Biochemist: The target is a DsrE family protein from Salinimonas: MARILVRFTQSPYQGSKAIDGVDFAMAATNYGHQVSALFEGNAVWMWQDDQHPPEGVKNLRKKLNALALFEVEPCYISRSAMSRLQVDIQSDQCVVIDSPGIVALLKQADHVVTF

The starting minibinder is: PTEEEEEEEEMIFLAKRVKVIRSFAKRMKARLLDNTFPFKLKDQDKVIKLIDELLDLVDEFDPDEMDLKEQRKAMKKIQKQLKKLFKKILKSVN

Backbone model:
Amino acid sequence: MARILVRFTQSPYQGSKAIDGVDFAMAATNYGHQVSALFEGNAVWMWQDDQHPPEGVKNLRKKLNALALFEVEPCYISRSAMSRLQVDIQSDQCVVIDSPGIVALLKQADHVVTF
Amino acid sequence: PTEEEEEEEEMIFLAKRVKVIRSFAKRMKARLLDNTFPFKLKDQDKVIKLIDELLDLVDEFDPDEMDLKEQRKAMKKIQKQLKKLFKKILKSVN
Repeated sequence: MARILVRFTQSPYQGSKAIDGVDFAMAATNYGHQVSALFEGNAVWMWQDDQHPPEGVKNLRKKLNALALFEVEPCYISRSAMSRLQVDIQSDQCVVIDSPGIVALLKQADHVVTF
Repeated sequence: PTEEEEEEEEMIFLAKRVKVIRSFAKRMKARLLDNTFPFKLKDQDKVIKLIDELLDLVDEFDPDEMDLKEQRKAMKKIQKQLKKLFKKILKSVN
């Protein structure tokens, strides 16, 4: 069993990286890996309600609801990124984390995979 | 919940798991082929081969034609292949 931290850094809908990362995280839990997620930088926008995805693109906010179903937890969201971008994320699924906490997460993980 | 209700819920969840695995496998293969995967793999050809083998196993999963016992057996094969794939991917992350 490995502890995998999937780190999201990109704005939603800017290419496929956010979707790729969510699928990666959910696939990784299938075989006894402990998978958690960290949303920092522009990726904090992924948790915003009332998203308006581009034509033909699935709603990423709805896809994030599946993370808990597949036991991708905790989902950490950067306090400093939210403050800088003036984003107010209110979800039971998210754990707000400060910079020292992020450093601890990176040190504790067996693997960090950034999308 | 009754035993029959528990088994039905398990079959629904297994089908959802396979759907997620299929989406992941197809997306990762596409990102490797167009060179947009977020990190460089030590042996991309081997990873693509493992993904293709995974997709073959996923294509054999047919919830409309399989009972729960058959679905569990097929899922174990898929899980074993996923373990091989992730072991190979994660060696490249460092």

Structural biologist: All structures and outcomes here come from computed predictions of the interface, not from measurements.

Biochemist: What does the binder edit p.Ile12Glu do?

Structural biologist: Ile12, in helix 1, has no consistent target contact. Predicted binding is essentially unchanged, so the starting design remains the current lead. Glutamate finds no partner either, which probably explains the tolerance.

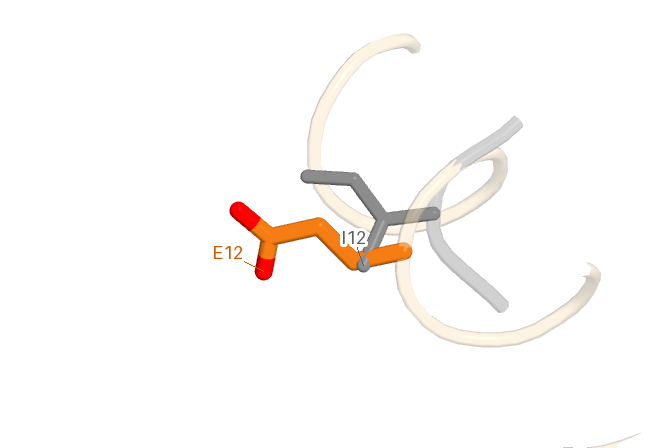
The p.Ile12Glu site, old side chain gray and new orange, with no target residue (blue in other close-ups) near enough to draw. Here and below, any dashes link polar atoms that lie close in one sampled model; the text follows the consensus of the predictions, so the two can differ.

Biochemist: And p.Phe24Gln with p.Leu82Val?

Structural biologist: Binder Phe24, in helix 1, rests against target Asp23, Phe24 and Ala27; Leu82, in helix 3, meets target Asn30 and Tyr31. The pair gives a large predicted loss, with no reliable binding arrangement. Reduced hydrophobic surface may be responsible, but neither edit can be singled out.

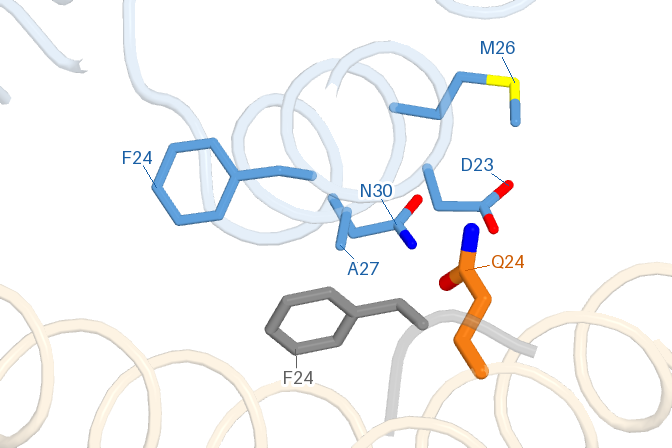
The p.Phe24Gln site with target Asp23, Phe24 and Ala27.

Biochemist: What about p.Arg27Tyr?

Structural biologist: Arg27, in helix 1, touches target Ile19 and forms salt bridges with Asp20 and Asp23. Tyrosine is strongly disfavored by the calculation, and the binder cannot be placed confidently. A bulky neutral ring probably suits this acidic patch poorly.

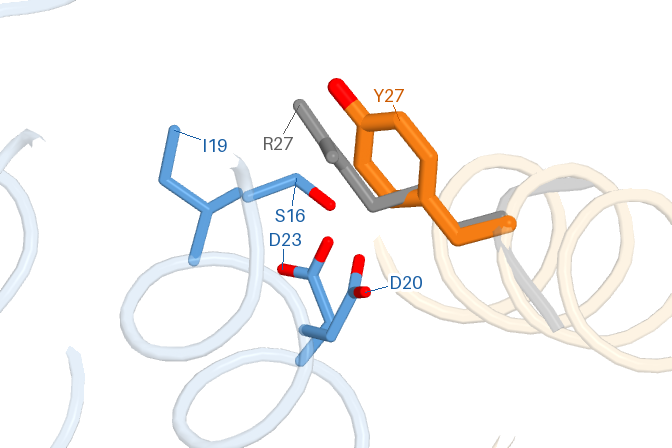
The p.Arg27Tyr site with target Ile19, Asp20 and Asp23.

Biochemist: How does p.Gln79Trp fare?

Structural biologist: Gln79, in helix 3, makes a backbone hydrogen bond to target Tyr31. The edit is predicted to diminish binding. Tryptophan instead lies against target Asn30 and hydrogen-bonds to its backbone, while binder Phe13 loses target Leu69. The new contacts apparently don't repay those lost.

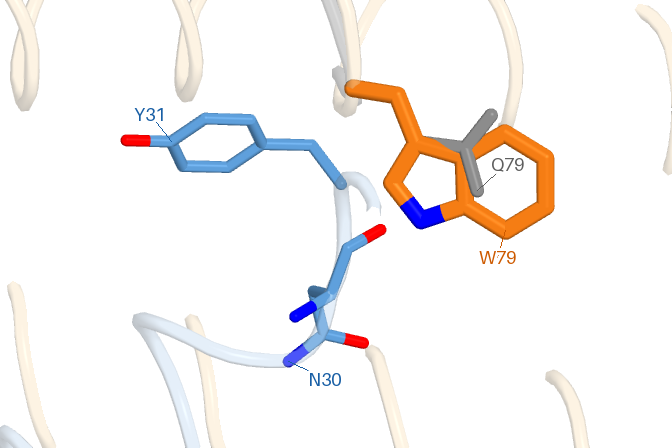
The p.Gln79Trp site with target Asn30 and Tyr31.

Biochemist: And p.Leu90Phe?

Structural biologist: Leu90, in helix 3, sits against target Ile4 and His111. This edit is predicted to boost binding and joins the current lead. Phenylalanine keeps both partners and reaches target Phe24, suggesting that it fills this hydrophobic site better. Binder Phe37 also gains target Phe24, though Val93 loses target Val113.

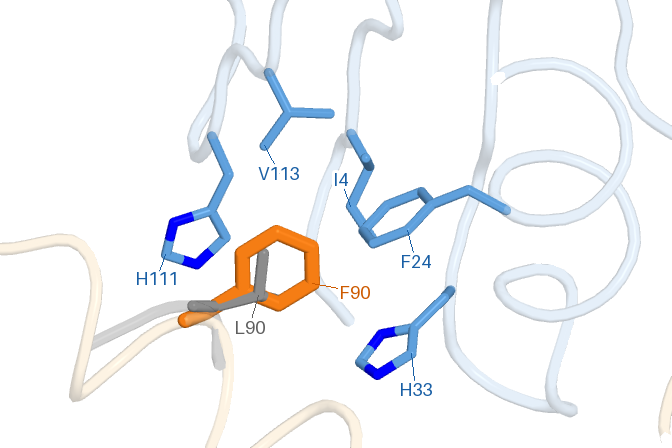
The p.Leu90Phe site with target Ile4, Phe24 and His111.

Biochemist: What happens with p.Arg27Lys?

Structural biologist: Arg27 still spans target Ile19, Asp20 and Asp23. Lysine brings a large predicted loss, keeping only the Asp23 salt bridge. Positive charge alone seems insufficient; arginine's broader tip can engage both carboxylates.

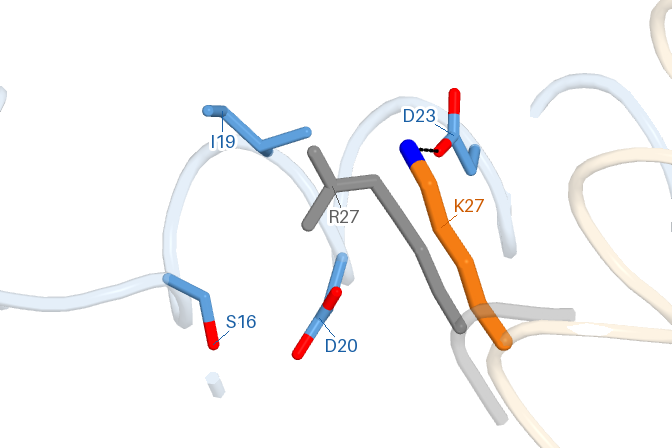
The p.Arg27Lys site with target Ile19, Asp20 and Asp23.

Biochemist: And p.Ser23Glu with p.Arg27Gln?

Structural biologist: Ser23 hydrogen-bonds to target Asp23, a helical turn from Arg27 and its salt bridges. Predicted binding stays about level, and the current lead stands. Glu23 only grazes target Asp23, and Gln27 target Asp20. Elsewhere, binder Arg31 gains a hydrogen bond to target Ser16, Phe86 reaches target Tyr31, and Phe90 target Val113. These might compensate, but the contacts don't clearly explain the result.

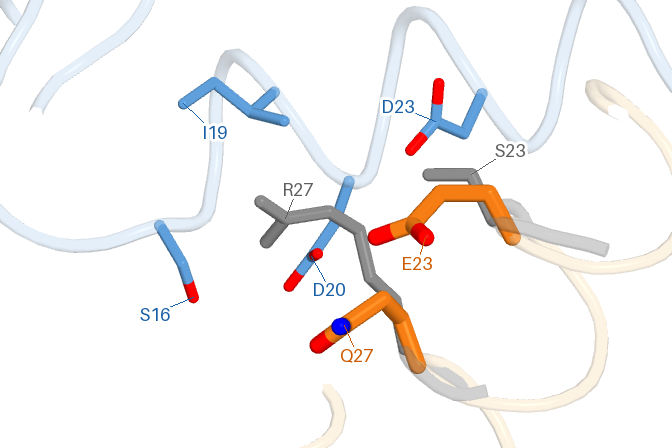
The p.Ser23Glu and p.Arg27Gln sites with target Asp20 and Asp23.

Biochemist: What does p.Phe90Val do?

Structural biologist: Phe90 contacts target Ile4, Phe24 and His111. Valine is predicted to diminish binding sharply, leaving no dependable model of the complex. It is probably too short for this site, and it favors helices less.

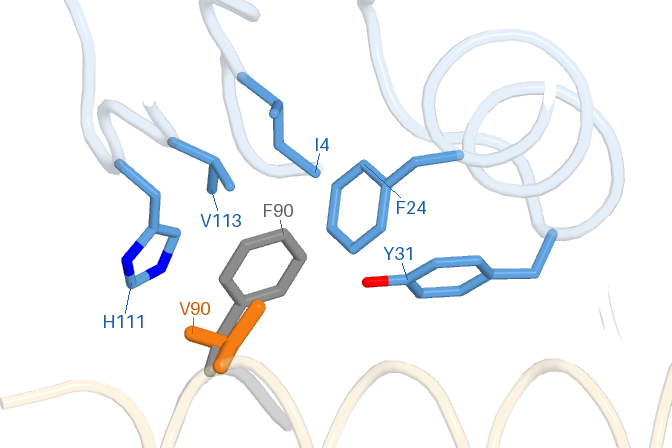
The p.Phe90Val site with target Ile4, Phe24 and His111.

Biochemist: How about p.Lys16Leu?

Structural biologist: Lys16, in helix 1, just brushes target Phe70. The edit gives a predicted gain and enters the current lead. Leucine settles against that ring, plausibly a better nonpolar match. Binder Phe86, Lys87 and Phe90 also pick up target Tyr31.

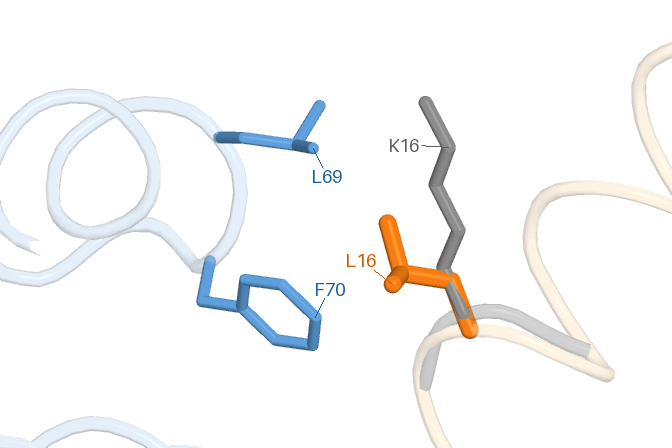
The p.Lys16Leu site with target Leu69 and Phe70.

Biochemist: And p.Ser23His with p.Arg27Lys?

Structural biologist: Both original residues engage target Asp23, with Arg27 also reaching Ile19 and Asp20. The pair is heavily disfavored by the calculation, and no trustworthy placement emerges. Lysine's earlier showing could account for this, leaving histidine's effect unknown.

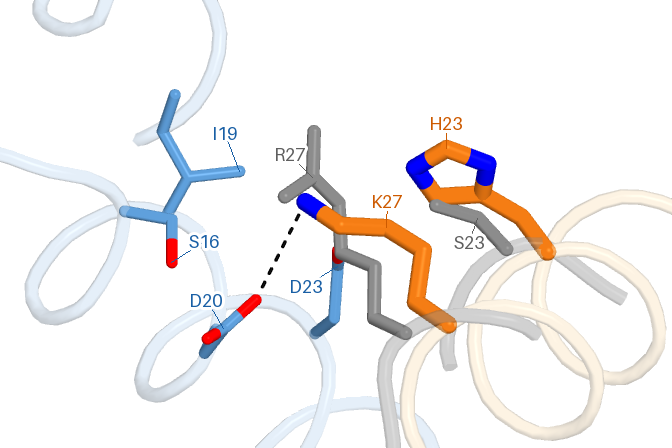
The p.Ser23His and p.Arg27Lys sites with target Asp20 and Asp23.

Biochemist: What comes of p.Phe86Trp?

Structural biologist: Phe86, in helix 3, nestles among target Phe24, Ala27, Ala28 and Tyr31. The predicted loss is large. Tryptophan trades Tyr31 for target His33, binder Lys87 and Phe90 lose Tyr31 too, and Phe90 loses target Phe24. The bigger ring probably disturbs neighboring packing.

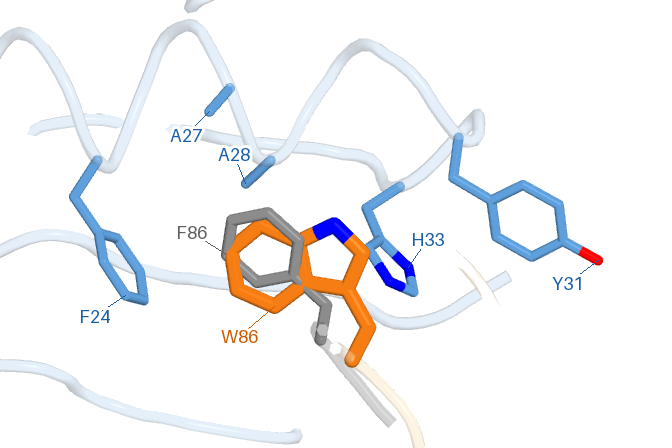
The p.Phe86Trp site with target Phe24, Ala27, Ala28, Tyr31 and His33.

Biochemist: And p.Phe86Arg?

Structural biologist: Phe86 starts in that same largely nonpolar patch. Arginine is predicted to diminish binding greatly, and the binder's position becomes uncertain. Burying a charge there is probably costly.

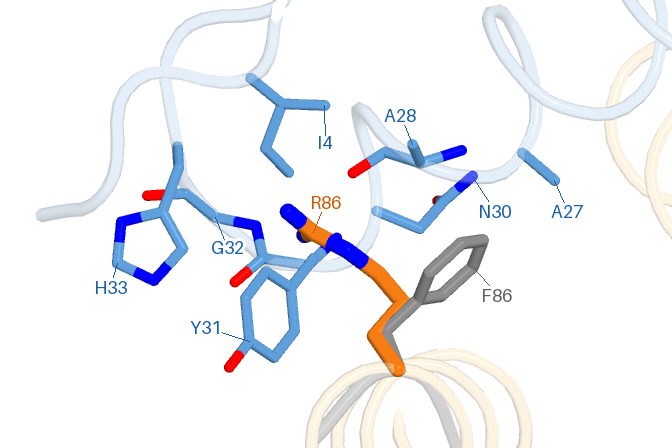
The p.Phe86Arg variant overlaid on the current lead's pose, with target Ala27, Ala28 and Tyr31.

Biochemist: What about p.Phe24Tyr with p.Arg27Tyr?

Structural biologist: Binder Phe24 covers target Asp23, Phe24 and Ala27, while Arg27 bridges the target aspartates. This round brings a large predicted loss and no convincing complex. Tyrosine at 27 was already disfavored alone, so the added hydroxyl at 24 cannot be judged.

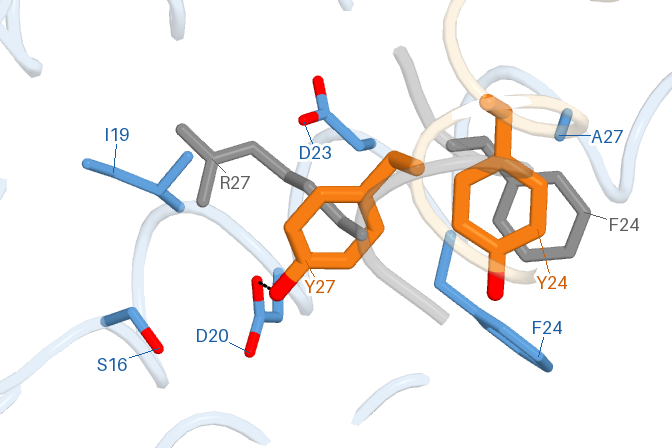
The p.Phe24Tyr and p.Arg27Tyr sites with target Asp20, Asp23, Phe24 and Ala27.

Biochemist: And p.Arg27Ala with p.Phe86Ala?

Structural biologist: Arg27 holds the target's acidic patch, and Phe86 the patch around target Ala27 and Ala28. The combination is strongly disfavored by the calculation, with no reliable docking. Trimming both probably removes too much interface, though their shares cannot be separated.

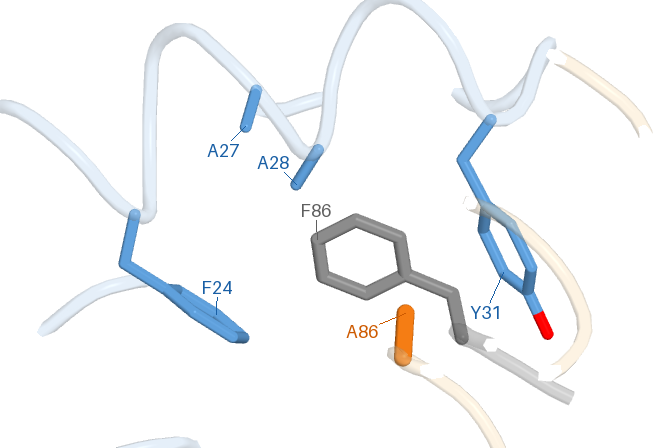
The p.Phe86Ala site with target Phe24, Ala27, Ala28 and Tyr31.

Biochemist: How does p.Ser23Gln fare with p.Arg27Lys?

Structural biologist: Ser23 and Arg27 share target Asp23, and arginine also meets Ile19 and Asp20. There is a large predicted loss. Gln23 has no stable partner, while Lys27 keeps only the Asp23 bridge and sits near target Lys63. Lost bonds and charge repulsion may contribute, despite a new salt bridge from binder Arg31 to target Asp20.

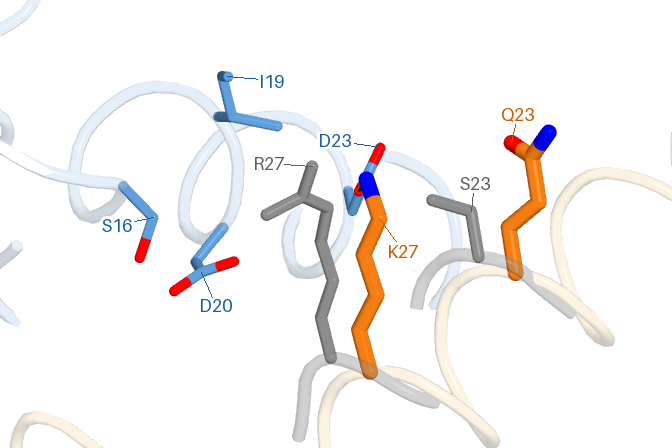
The p.Ser23Gln and p.Arg27Lys sites with target Asp20 and Asp23.

Biochemist: And p.Arg31Ala with p.Leu82Phe?

Structural biologist: Arg31, in helix 1, leans on target Asp20, and Leu82 on target Asn30. Together the edits are predicted to diminish binding substantially. Ala31 loses contact, whereas Phe82 adds target Ala27, Ala28 and Tyr31. Binder Phe86 loses target Ala27, Phe37 loses target Phe24, and Gln79 loses a hydrogen bond to target Asn30. Crowding at 82, shortening at 31, or both could be responsible.

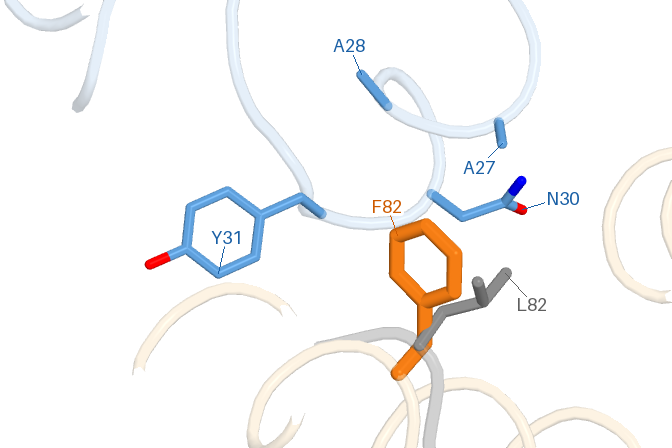
The p.Leu82Phe site with target Ala27, Ala28, Asn30 and Tyr31.

Biochemist: What does p.Phe90Leu do?

Structural biologist: Phe90 now touches target Ile4, Phe24, Tyr31, His111 and Val113. Restoring leucine gives a large predicted loss. It retains only Ile4 and His111, and although binder Ile89 and Val93 regain contacts, Phe37 loses target Phe24. The ring's reach again seems important.

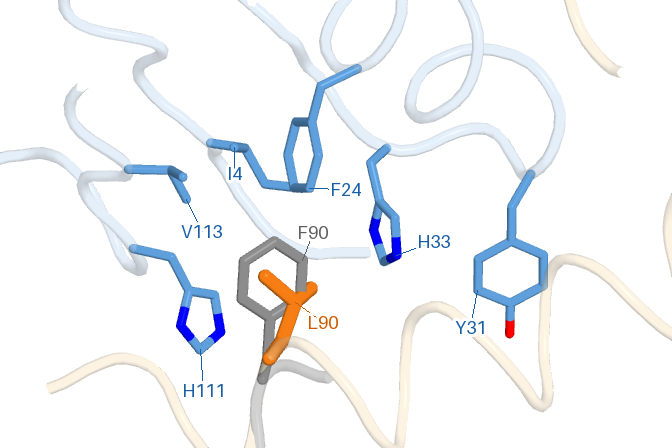
The p.Phe90Leu site with target Ile4, Phe24, Tyr31, His111 and Val113.

Biochemist: And p.Arg31His with p.Pro38Ala?

Structural biologist: Arg31 rests on target Asp20, and Pro38, in a loop, on target Phe115. The pair is favored by the calculation and joins the current lead. Both contacts persist, His31 adds a hydrogen bond to Asp20, and Ala38 reaches target Lys17. Binder Phe37 shifts from target Phe24 to Asp20 and Phe115. The new bond or a more adaptable loop could help, but neither edit is isolated.

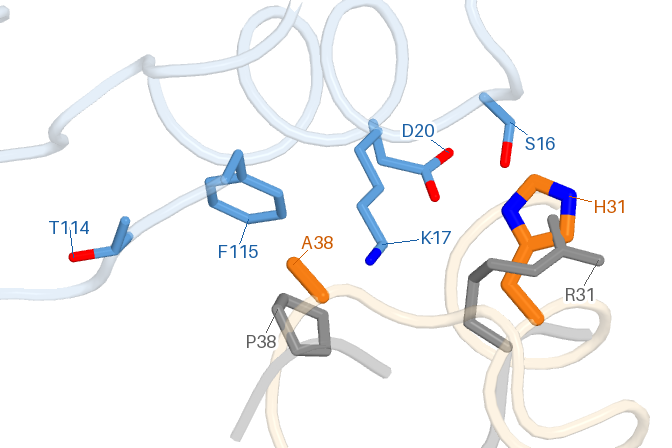
The p.Arg31His and p.Pro38Ala sites with target Lys17, Asp20 and Phe115.

Biochemist: Which design is best overall?

Structural biologist: The one carrying p.Lys16Leu, p.Arg31His, p.Pro38Ala and p.Leu90Phe, with a confidently modelled interface and a large predicted gain over the start: PTEEEEEEEEMIFLALRVKVIRSFAKRMKAHLLDNTFAFKLKDQDKVIKLIDELLDLVDEFDPDEMDLKEQRKAMKKIQKQLKKLFKKIFKSVN

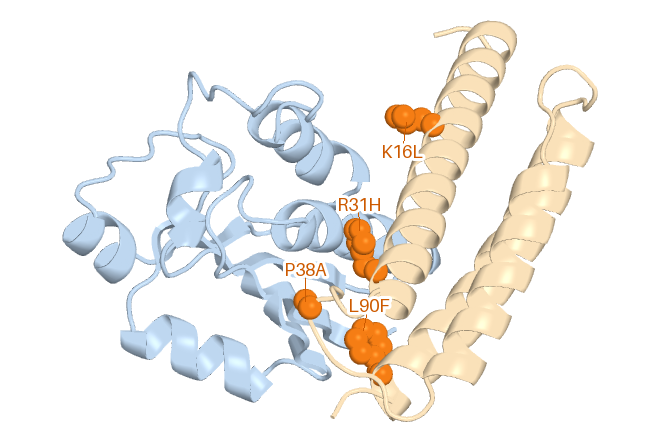
The whole final complex, target pale blue and binder pale orange, with side chains that differ from the start as orange spheres.

Biochemist: What does this target want from a binder?

Structural biologist: The predictions favor well-fitted hydrophobic packing beside a polar patch. Binder Phe24, Phe86 and Phe90 surround target Phe24. Phenylalanine is preferred to leucine or valine at 90, and to tryptophan or arginine at 86; binder position 24 only changes in pairs, so its needs are less certain. Nonpolar Leu16 joins binder Phe13 and Val20 on target Phe70, while the binder's Phe37, Ala38 and Phe39 cover target Phe115.

Facing target Asp20 and Asp23, the predictions favor hydrogen-bond donors: Ser23, Arg27 and His31, the last introduced together with Ala38. They argue against lysine or tyrosine at 27, although glutamine is tolerated alongside Glu23. They also disfavor tryptophan at 79 and Phe82 paired with Ala31, where new contacts come at the expense of existing ones.